# Fitting a helical minibinder to a pyocin knob domain

How do you cover a patch of greasy side chains when serines, glutamines and charged groups surround it? Burying the nonpolar surface pushes water aside, and any polar group caught underneath needs a new partner. That was the problem posed by this site on a pyocin knob domain-containing protein from Phocaeicola coprophilus.

The target sequence: MGGLIGRVSSSNNGWVDKDLDFFHRYVITSDTDFNVITKPGMYNLYATKSTNNSPGYDYGLLVVFSSGGQILQIAADVLSQRYCLRTRRDNEVWTSWKGIALT

The starting binder, 93 residues long: SIMDKLKKQYKKVNNKLMTKLLDMIESDNYTAEGMAEVFGYIDEMDEIEQKMKKKVEEDDGDDKEKYKKLVKSLKLEVAAAYAFAYMLALQIQ

This is the structural model for those sequences.
């Protein structure tokens, strides 16, 4: 899939910098460790079932929010339509991936 | 400076947001009231980021590029926070 940078290309003044519309939507590959994906943003999951510390999802989306050394990750699996999340407090210890029940 | 004041205010609200999110997640205690609080904090962060953006646009000083990079990173942070909160809210339904 073109990990299409969902850039809104509107370069009409000094604030409209194409980099401002950029999320980290890059593909997380087998050489990546989910534990080091710590910058806020949205990331495409492509072939990531066996990636280090993966939730076991091959295809989908990872959203990361972080503040003050604390990190939240929520992953969505396009194939199973399941979601899971995990957190790391500033003690650098990640929780296990925990599924979120759908109604 | 005014930018430093706004940056401090943003960080304070950001810490409240993170604390609330972690508490809800770790306790599995998701409520409409809790999510409203979460979105309220994100709205505050967005408002502060918009004020900072306006100040950067008015700045002709040597620090303009530094502040422009900061505002850019905060815009991404606010967007990520909204995305996370929406995904969490959809799961609670």
């Amino acid at each position: 899939m073109g990990g299409l940078i969902g850039r809104v290309s509107s370069s009409n003044n000094g604030w409209v910098d194409k980099d401002l519309d950029f999320f980290h939507r890059y593909v997380i590959t087998s050489d990546t460790d989910f534990n080091v994906i710590t910058k806020p943003g949205m990331y495409n999951l492509y072939a990531t079932k066996s990636t280090n510390n993966s939730p076991g999802y091959d295809y989908g989306l990872l959203v990361v929010f972080s503040s003050g050394g604390q990190i939240l990750q929520i992953a969505a699996d396009v194939l199973s339509q399941r979601y899971c999340l995990r957190t790391r407090r500033d003690n650098e210890v990640w929780t296990s991936w925990k599924g979120i029940a759908l109604t | 400076s005014i930018m430093d004041k706004l940056k401090k205010q943003y960080k304070k609200v950001n810490n409240k947001l993170m604390t609330k999110l972690l508490d809800m997640i770790e306790s599995d205690n998701y409520t409409a009231e809790g999510m409203a609080e979460v979105f309220g904090y994100i709205d505050e962060m967005d408002e502060i980021e918009q004020k900072m953006k306006k100040k950067v646009e008015e700045d002709d000083g040597d620090d303009k590029e530094k502040y422009k990079k900061l505002v850019k990173s905060l815009k991404l942070e606010v967007a990520a926070a909204y995305a996370f909160a929406y995904m969490l809210a959809l799961q609670i339904q």

All the structures and binding effects here came from prediction, not from laboratory measurement. Each variant was built on the best design up to that point, the working design, and compared with it. Substitutions always refer to the binder.

## Helices 1 and 3 across the strands

When L22H was introduced, predicted binding held steady. The binder's Leu22 had rested against the target's Gln70, Leu72, Thr87 and Arg89. Histidine gave up Leu72 but hydrogen-bonded to Gln70, plausibly an even trade in partly polar surroundings. Leucine stayed.

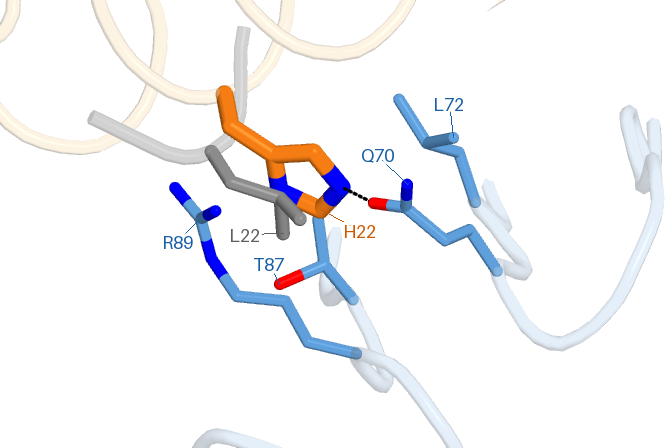
L22H beside the target's Gln70, Leu72, Thr87 and Arg89, with the old side chain gray, the new one orange and target residues blue. Here and below, any dashes link polar atoms that lie close in one sampled model; a bond that most other predictions lack is treated as absent in the text.

The variant carrying L76F showed no real change in computed affinity. Leucine, on helix 3, had packed against the target's Phe22, while the larger ring only grazed that residue and its neighbors. The extra bulk found no snug fit and was not kept.

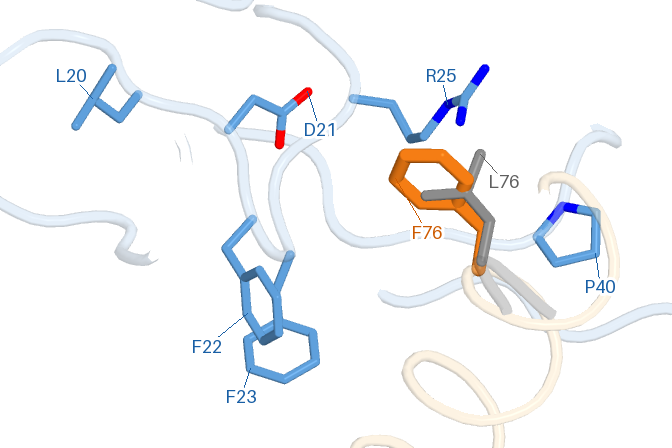
L76F near the target's Asp21, Phe22, Arg25 and Pro40.

According to the prediction, L17V+D23P+E77R+A83T made the binder far worse at holding the target, and no reliable pose emerged. The binder's Leu17 and Glu77 had touched the target's Phe65, and its Ala83 had touched Val63. Proline could have disrupted helix 1, but no single substitution could be blamed.

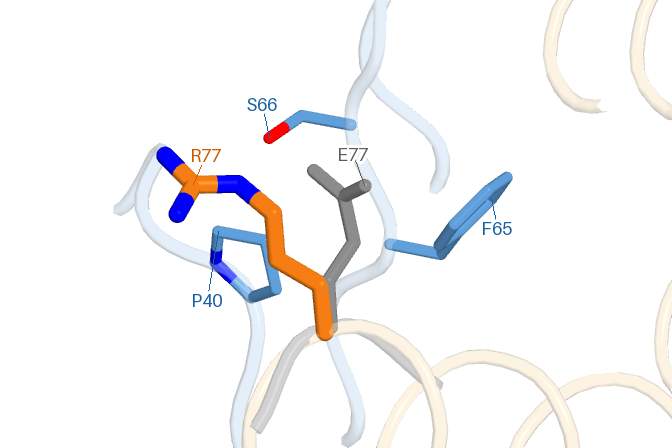
E77R, laid onto the earlier pose, with the target's Pro40, Phe65 and Ser66.

Carrying M18K, the binder was expected to attach far less firmly, with no convincing placement. Its Met18 had nestled among the target's Phe65, Ser66, Ser67, Gln70 and Leu72. Lysine is similarly long and flexible, so the likely cost was burying a charge.

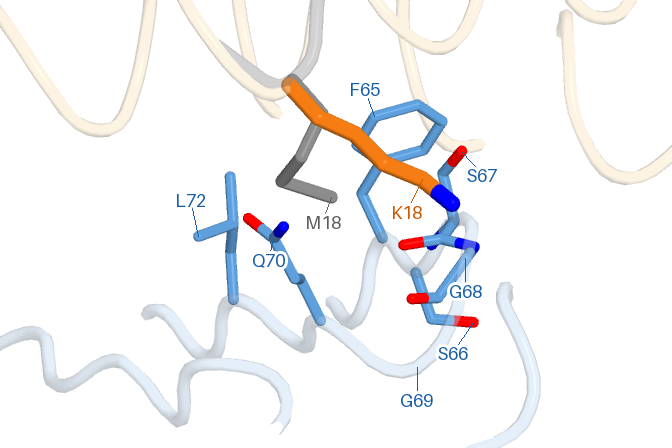
M18K, laid onto the earlier pose, among the target's Phe65, Ser67, Gln70 and Leu72.

With N14S+D28G, modelled binding fell sharply, and the pose again became uncertain. The binder's Asn14 had hydrogen-bonded to the target's Ser67, and its Asp28 had formed a salt bridge with Lys98. Shortening either side chain might have mattered. The starting sequence remained the working design.

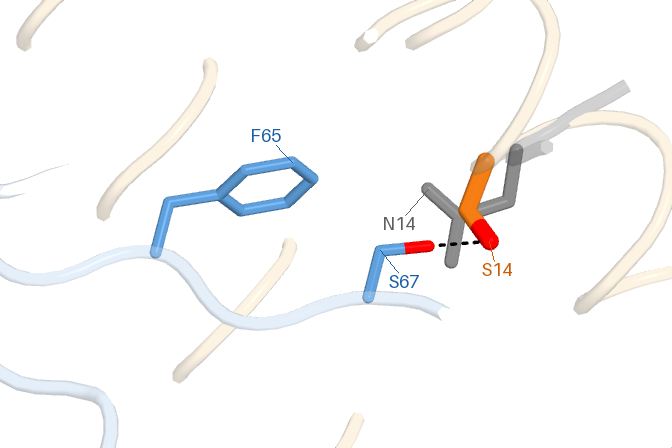
N14S near the target's Phe65 and Ser67.

## The rim at Trp15 and Arg89, and the patch around Ile74

Compared with the working design, E49G brought a gain in predicted affinity. The glutamate, on helix 2, had made no lasting contact, and glycine merely brushed the target's Trp15. However, the binder's Gln50 and Lys75 now packed against that tryptophan, and Lys75 hydrogen-bonded to its backbone. Removing the side chain perhaps allowed a closer approach. This became the working design.

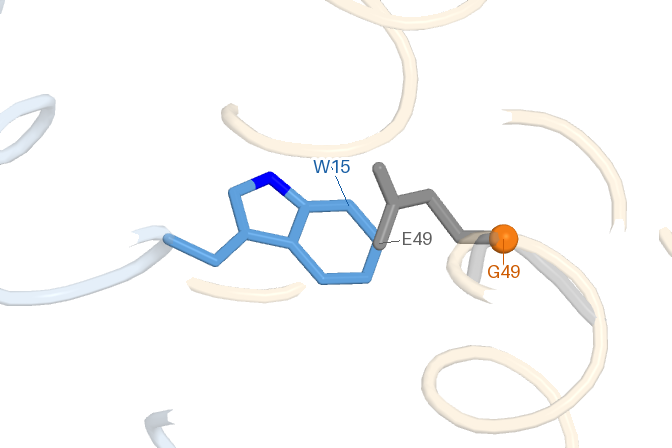
E49G near the target's Trp15, with the old binder laid onto the new pose.

In the model, E26D left the binder no better or worse at holding on. Aspartate preserved the salt bridge to the target's Arg89, although the binder's Leu22 and Ile25 lost some packing. Either acid apparently served, and glutamate stayed.

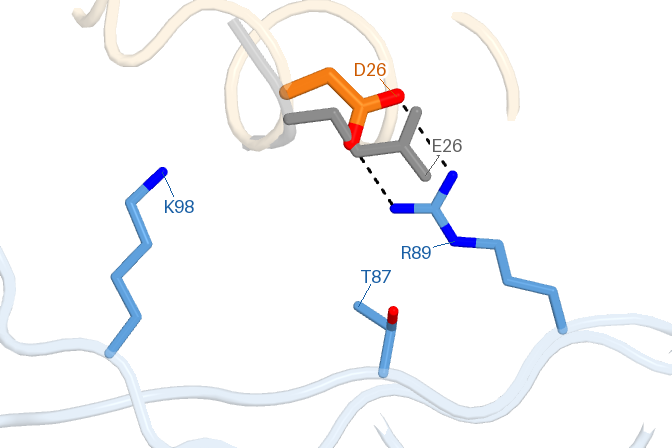
E26D with the target's Thr87, Arg89 and Lys98.

The E26R+F84A variant was predicted to attach less firmly and was dropped. The new arginine put a positive charge beside the target's Arg89. Meanwhile, the binder's Phe84 had spanned the target's Val63, Phe65, Leu72, Gln73 and Ile74, where alanine could only skim Val63 and Ile74. Repulsion and lost packing were both plausible causes.

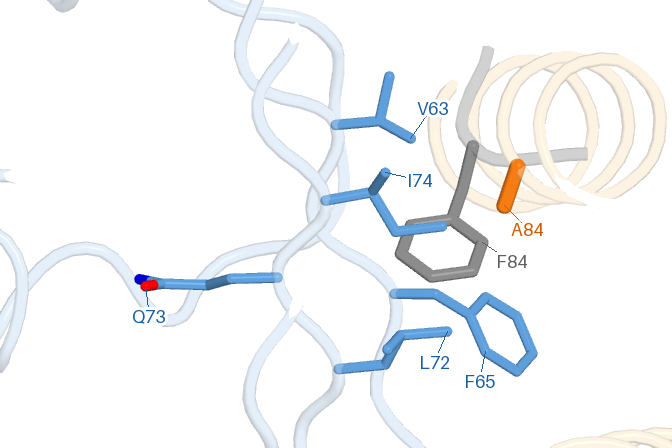
F84A over the target's Val63, Phe65, Leu72 and Ile74.

When D46N+F84L+Y86H+M87I went in, computed binding stayed level. The binder's Asn46 gained a hydrogen bond to the target's Trp15, while its His86 lost the tyrosine's contact with the target's Ile5. Leucine at 84 still reached the target's Val63, Phe65 and Leu72, and isoleucine at 87 retained Ile74 and Tyr83. Gains and losses may have cancelled, and the set was not adopted.

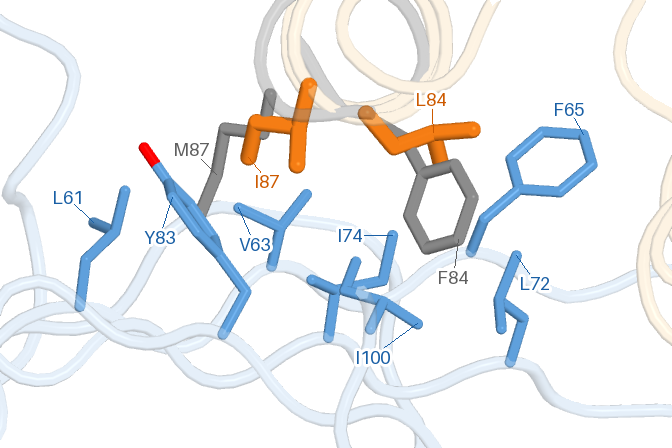
M87I and F84L against the target's Val63, Phe65, Leu72, Ile74 and Tyr83.

The variant with N14Q+D46M+Y82H+M87I showed a large loss of predicted affinity. The binder's Gln14 touched the target's Phe65 and Ser67 but lacked asparagine's hydrogen bond, and its His82 lost packing on the target's Val8. Binder backbone or side-chain bonds to the target's Lys98 and Trp15 also disappeared. M87I had just been tolerated in different company, so suspicion fell more on the other substitutions.

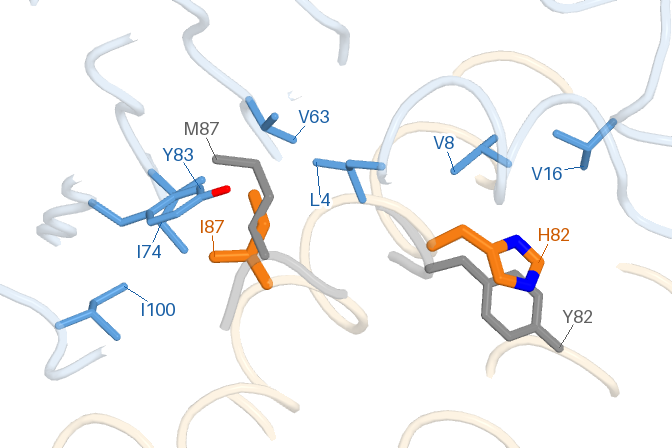
M87I and Y82H with the target's Val8, Val16, Ile74 and Tyr83.

By the model's account, E26V alone made the binder much worse at holding the target, leaving no trustworthy pose. Valine cannot pair with the target's Arg89, and it suits helices poorly. Since aspartate had been tolerated, the missing charge was the likelier explanation. Neither of these two variants displaced the working design.

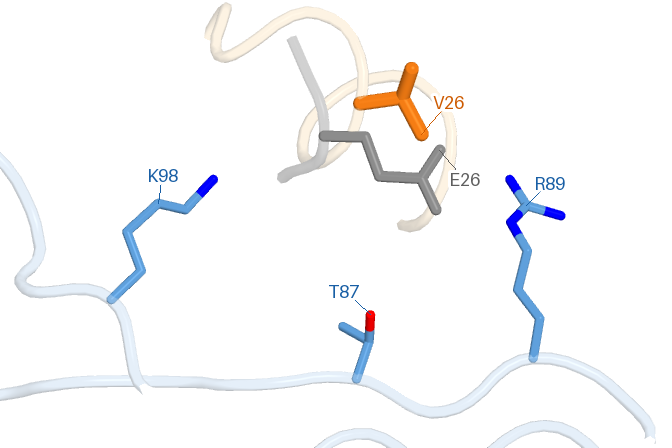
E26V, laid onto the earlier pose, with the target's Thr87, Arg89 and Lys98.

## From Ser66 to the Leu20–Phe23 stretch

Carrying N14Y+F84L, the binder was expected to attach more firmly, and this variant became the working design. Its Tyr14 lay against the target's Ser66 and Ser67 and hydrogen-bonded to the Ser66 backbone, replacing asparagine's bond to Ser67. Its Leu84 covered less than phenylalanine had, touching the target's Phe65 and Ile74. The pose shifted, bringing new backbone hydrogen bonds between helix 1 and the target's Gln70. The credit belonged to the pair.

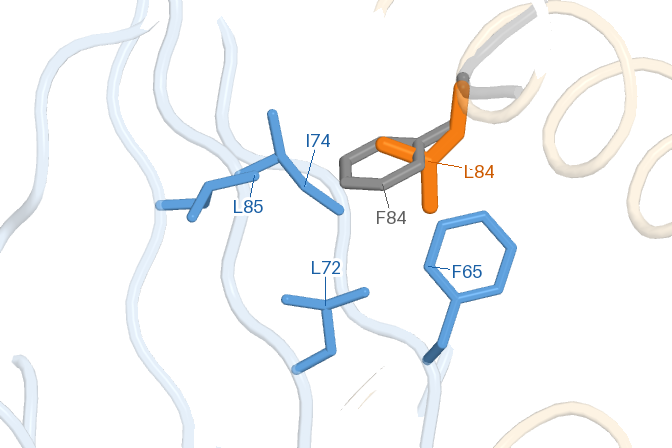
F84L with the target's Phe65, Leu72, Ile74 and Leu85, the old binder laid onto the new pose.

When E26D+G49K+K69R+E77A was introduced, predicted binding improved, and all four were carried forward. The binder's Arg69 formed a salt bridge with the target's Asp21, where lysine had leaned on Leu20. Another bridge appeared between the binder's Lys11 and the target's Asp17. Position 26 kept its bonds to the target's Thr87 and Arg89, position 77 still touched Phe22, and position 49 had no stable partner. Better charge pairing may have helped, though no substitution was isolated.

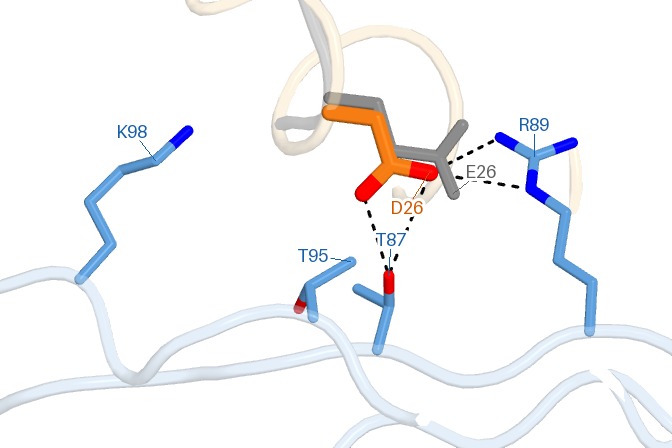
E26D with the target's Thr87, Arg89 and Lys98, the old binder laid onto the new pose.

Against that working design, I25F+D28H+R69K+L76P showed a steep loss of computed affinity and no dependable pose. The binder's Ile25 had fitted against the target's Leu72, Leu85 and Thr87, where a ring might crowd. Its Asp28 and Arg69 had both made salt bridges, and proline now interrupted helix 3 opposite the target's Phe22 and Phe23. Any of these could have contributed.

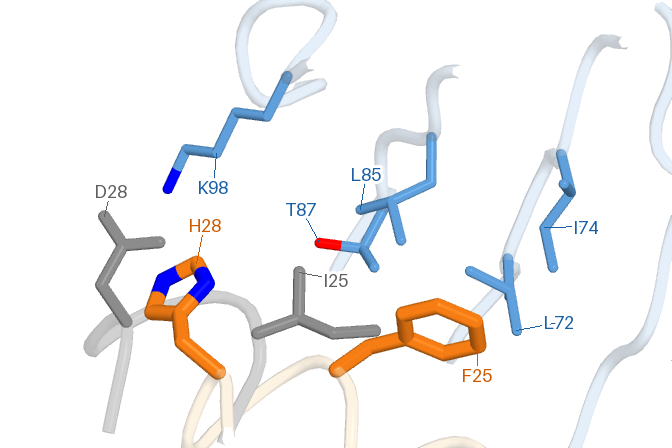
I25F and D28H near the target's Leu72, Leu85, Thr87 and Lys98.

According to the prediction, Y14S made the binder worse at holding the target, so tyrosine stayed. Serine hydrogen-bonded to the target's Ser67, but the ring's packing on Leu20, Ser66 and Ser67 was gone, along with its bond to the Ser66 backbone. This lone substitution suggested that tyrosine supplied more than a hydroxyl could.

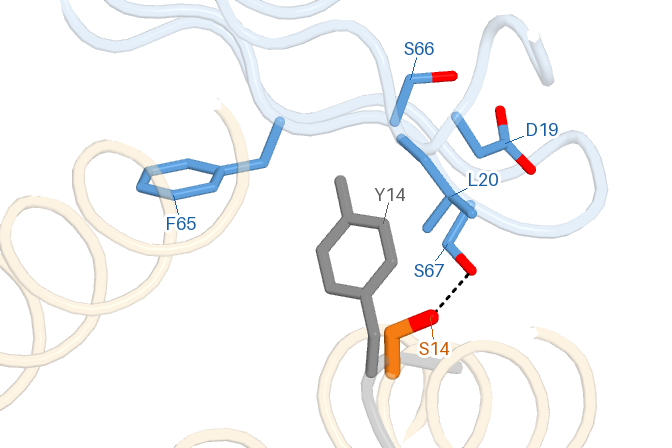
Y14S with the target's Leu20, Phe65, Ser66 and Ser67.

With D28E+L76I, the binder was modelled as attaching about equally firmly. Its Glu28 touched the target's Lys98 without a salt bridge, and its Ile76 kept the target's Phe22 but lost Phe23. Those contacts seemed dispensable here, though the pair was not taken up.

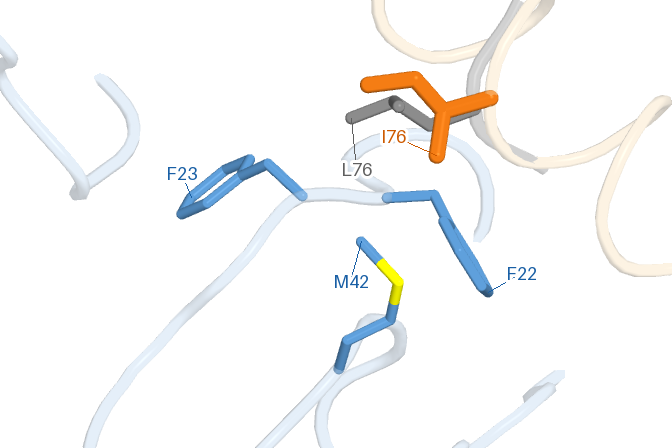
L76I beside the target's Phe22, Phe23 and Met42.

When L22W+L70F+A77F+L84M was introduced, predicted binding declined sharply. The binder's Trp22 reached the target's Gln70, Ile71 and Leu72 but abandoned Thr87 and Arg89, and its Asn15 lost hydrogen bonds to Ser67 and Gln70. The other new side chains all added contacts, with the target's Trp15, Val16 or Phe65. The added bulk may have unseated helix 1.

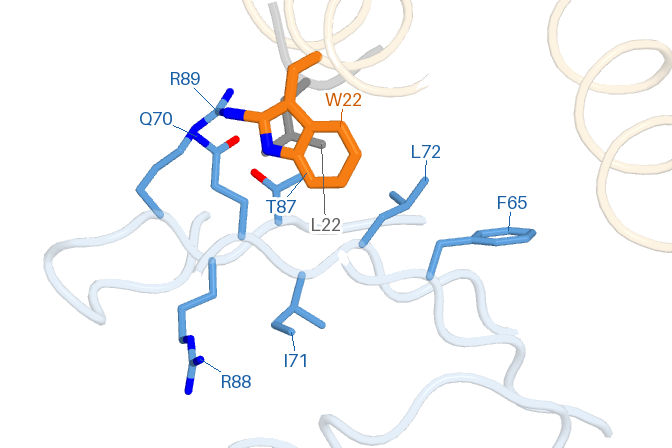
L22W among the target's Gln70, Ile71, Leu72, Thr87 and Arg89.

## What this target wants

The best design overall carried N14Y+E26D+E49K+K69R+E77A+F84L. It was predicted to bind far better than the start, with a confidently modelled interface.

Its sequence: SIMDKLKKQYKKVYNKLMTKLLDMIDSDNYTAEGMAEVFGYIDEMDEIKQKMKKKVEEDDGDDKEKYKRLVKSLKLAVAAAYALAYMLALQIQ

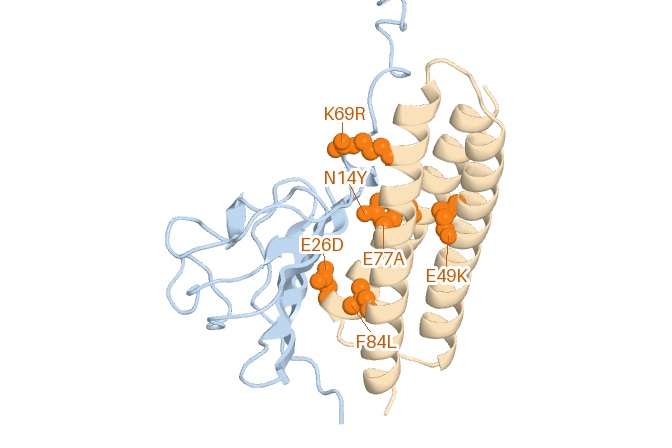
The final complex, with the target pale blue, the binder pale orange and side chains that differ from the start as orange spheres.

On binder helix 1, the predictions favored tyrosine at 14 against the target's Ser66 and Ser67, uncharged methionine at 18 beside Phe65, and an acid of either length at 26 facing Arg89. Leucine at 22 and isoleucine at 25 completed that face, with histidine tolerated at 22.

On helix 3, the favored design placed modest nonpolar side chains at 76, 77, 80 and 84 over the target's Phe22, Phe65 and Ile74. It also paired the binder's Lys11 and Arg69 with the target's Asp17 and Asp21, although those bridges were never tested alone.

The clearest things to avoid were lysine at 18, valine at 26 and serine in place of tyrosine at 14. Helical prolines, a positive charge facing the target's Arg89 and large rings at binder positions 22 or 25 also fared badly in the predictions, but only in combination with other substitutions.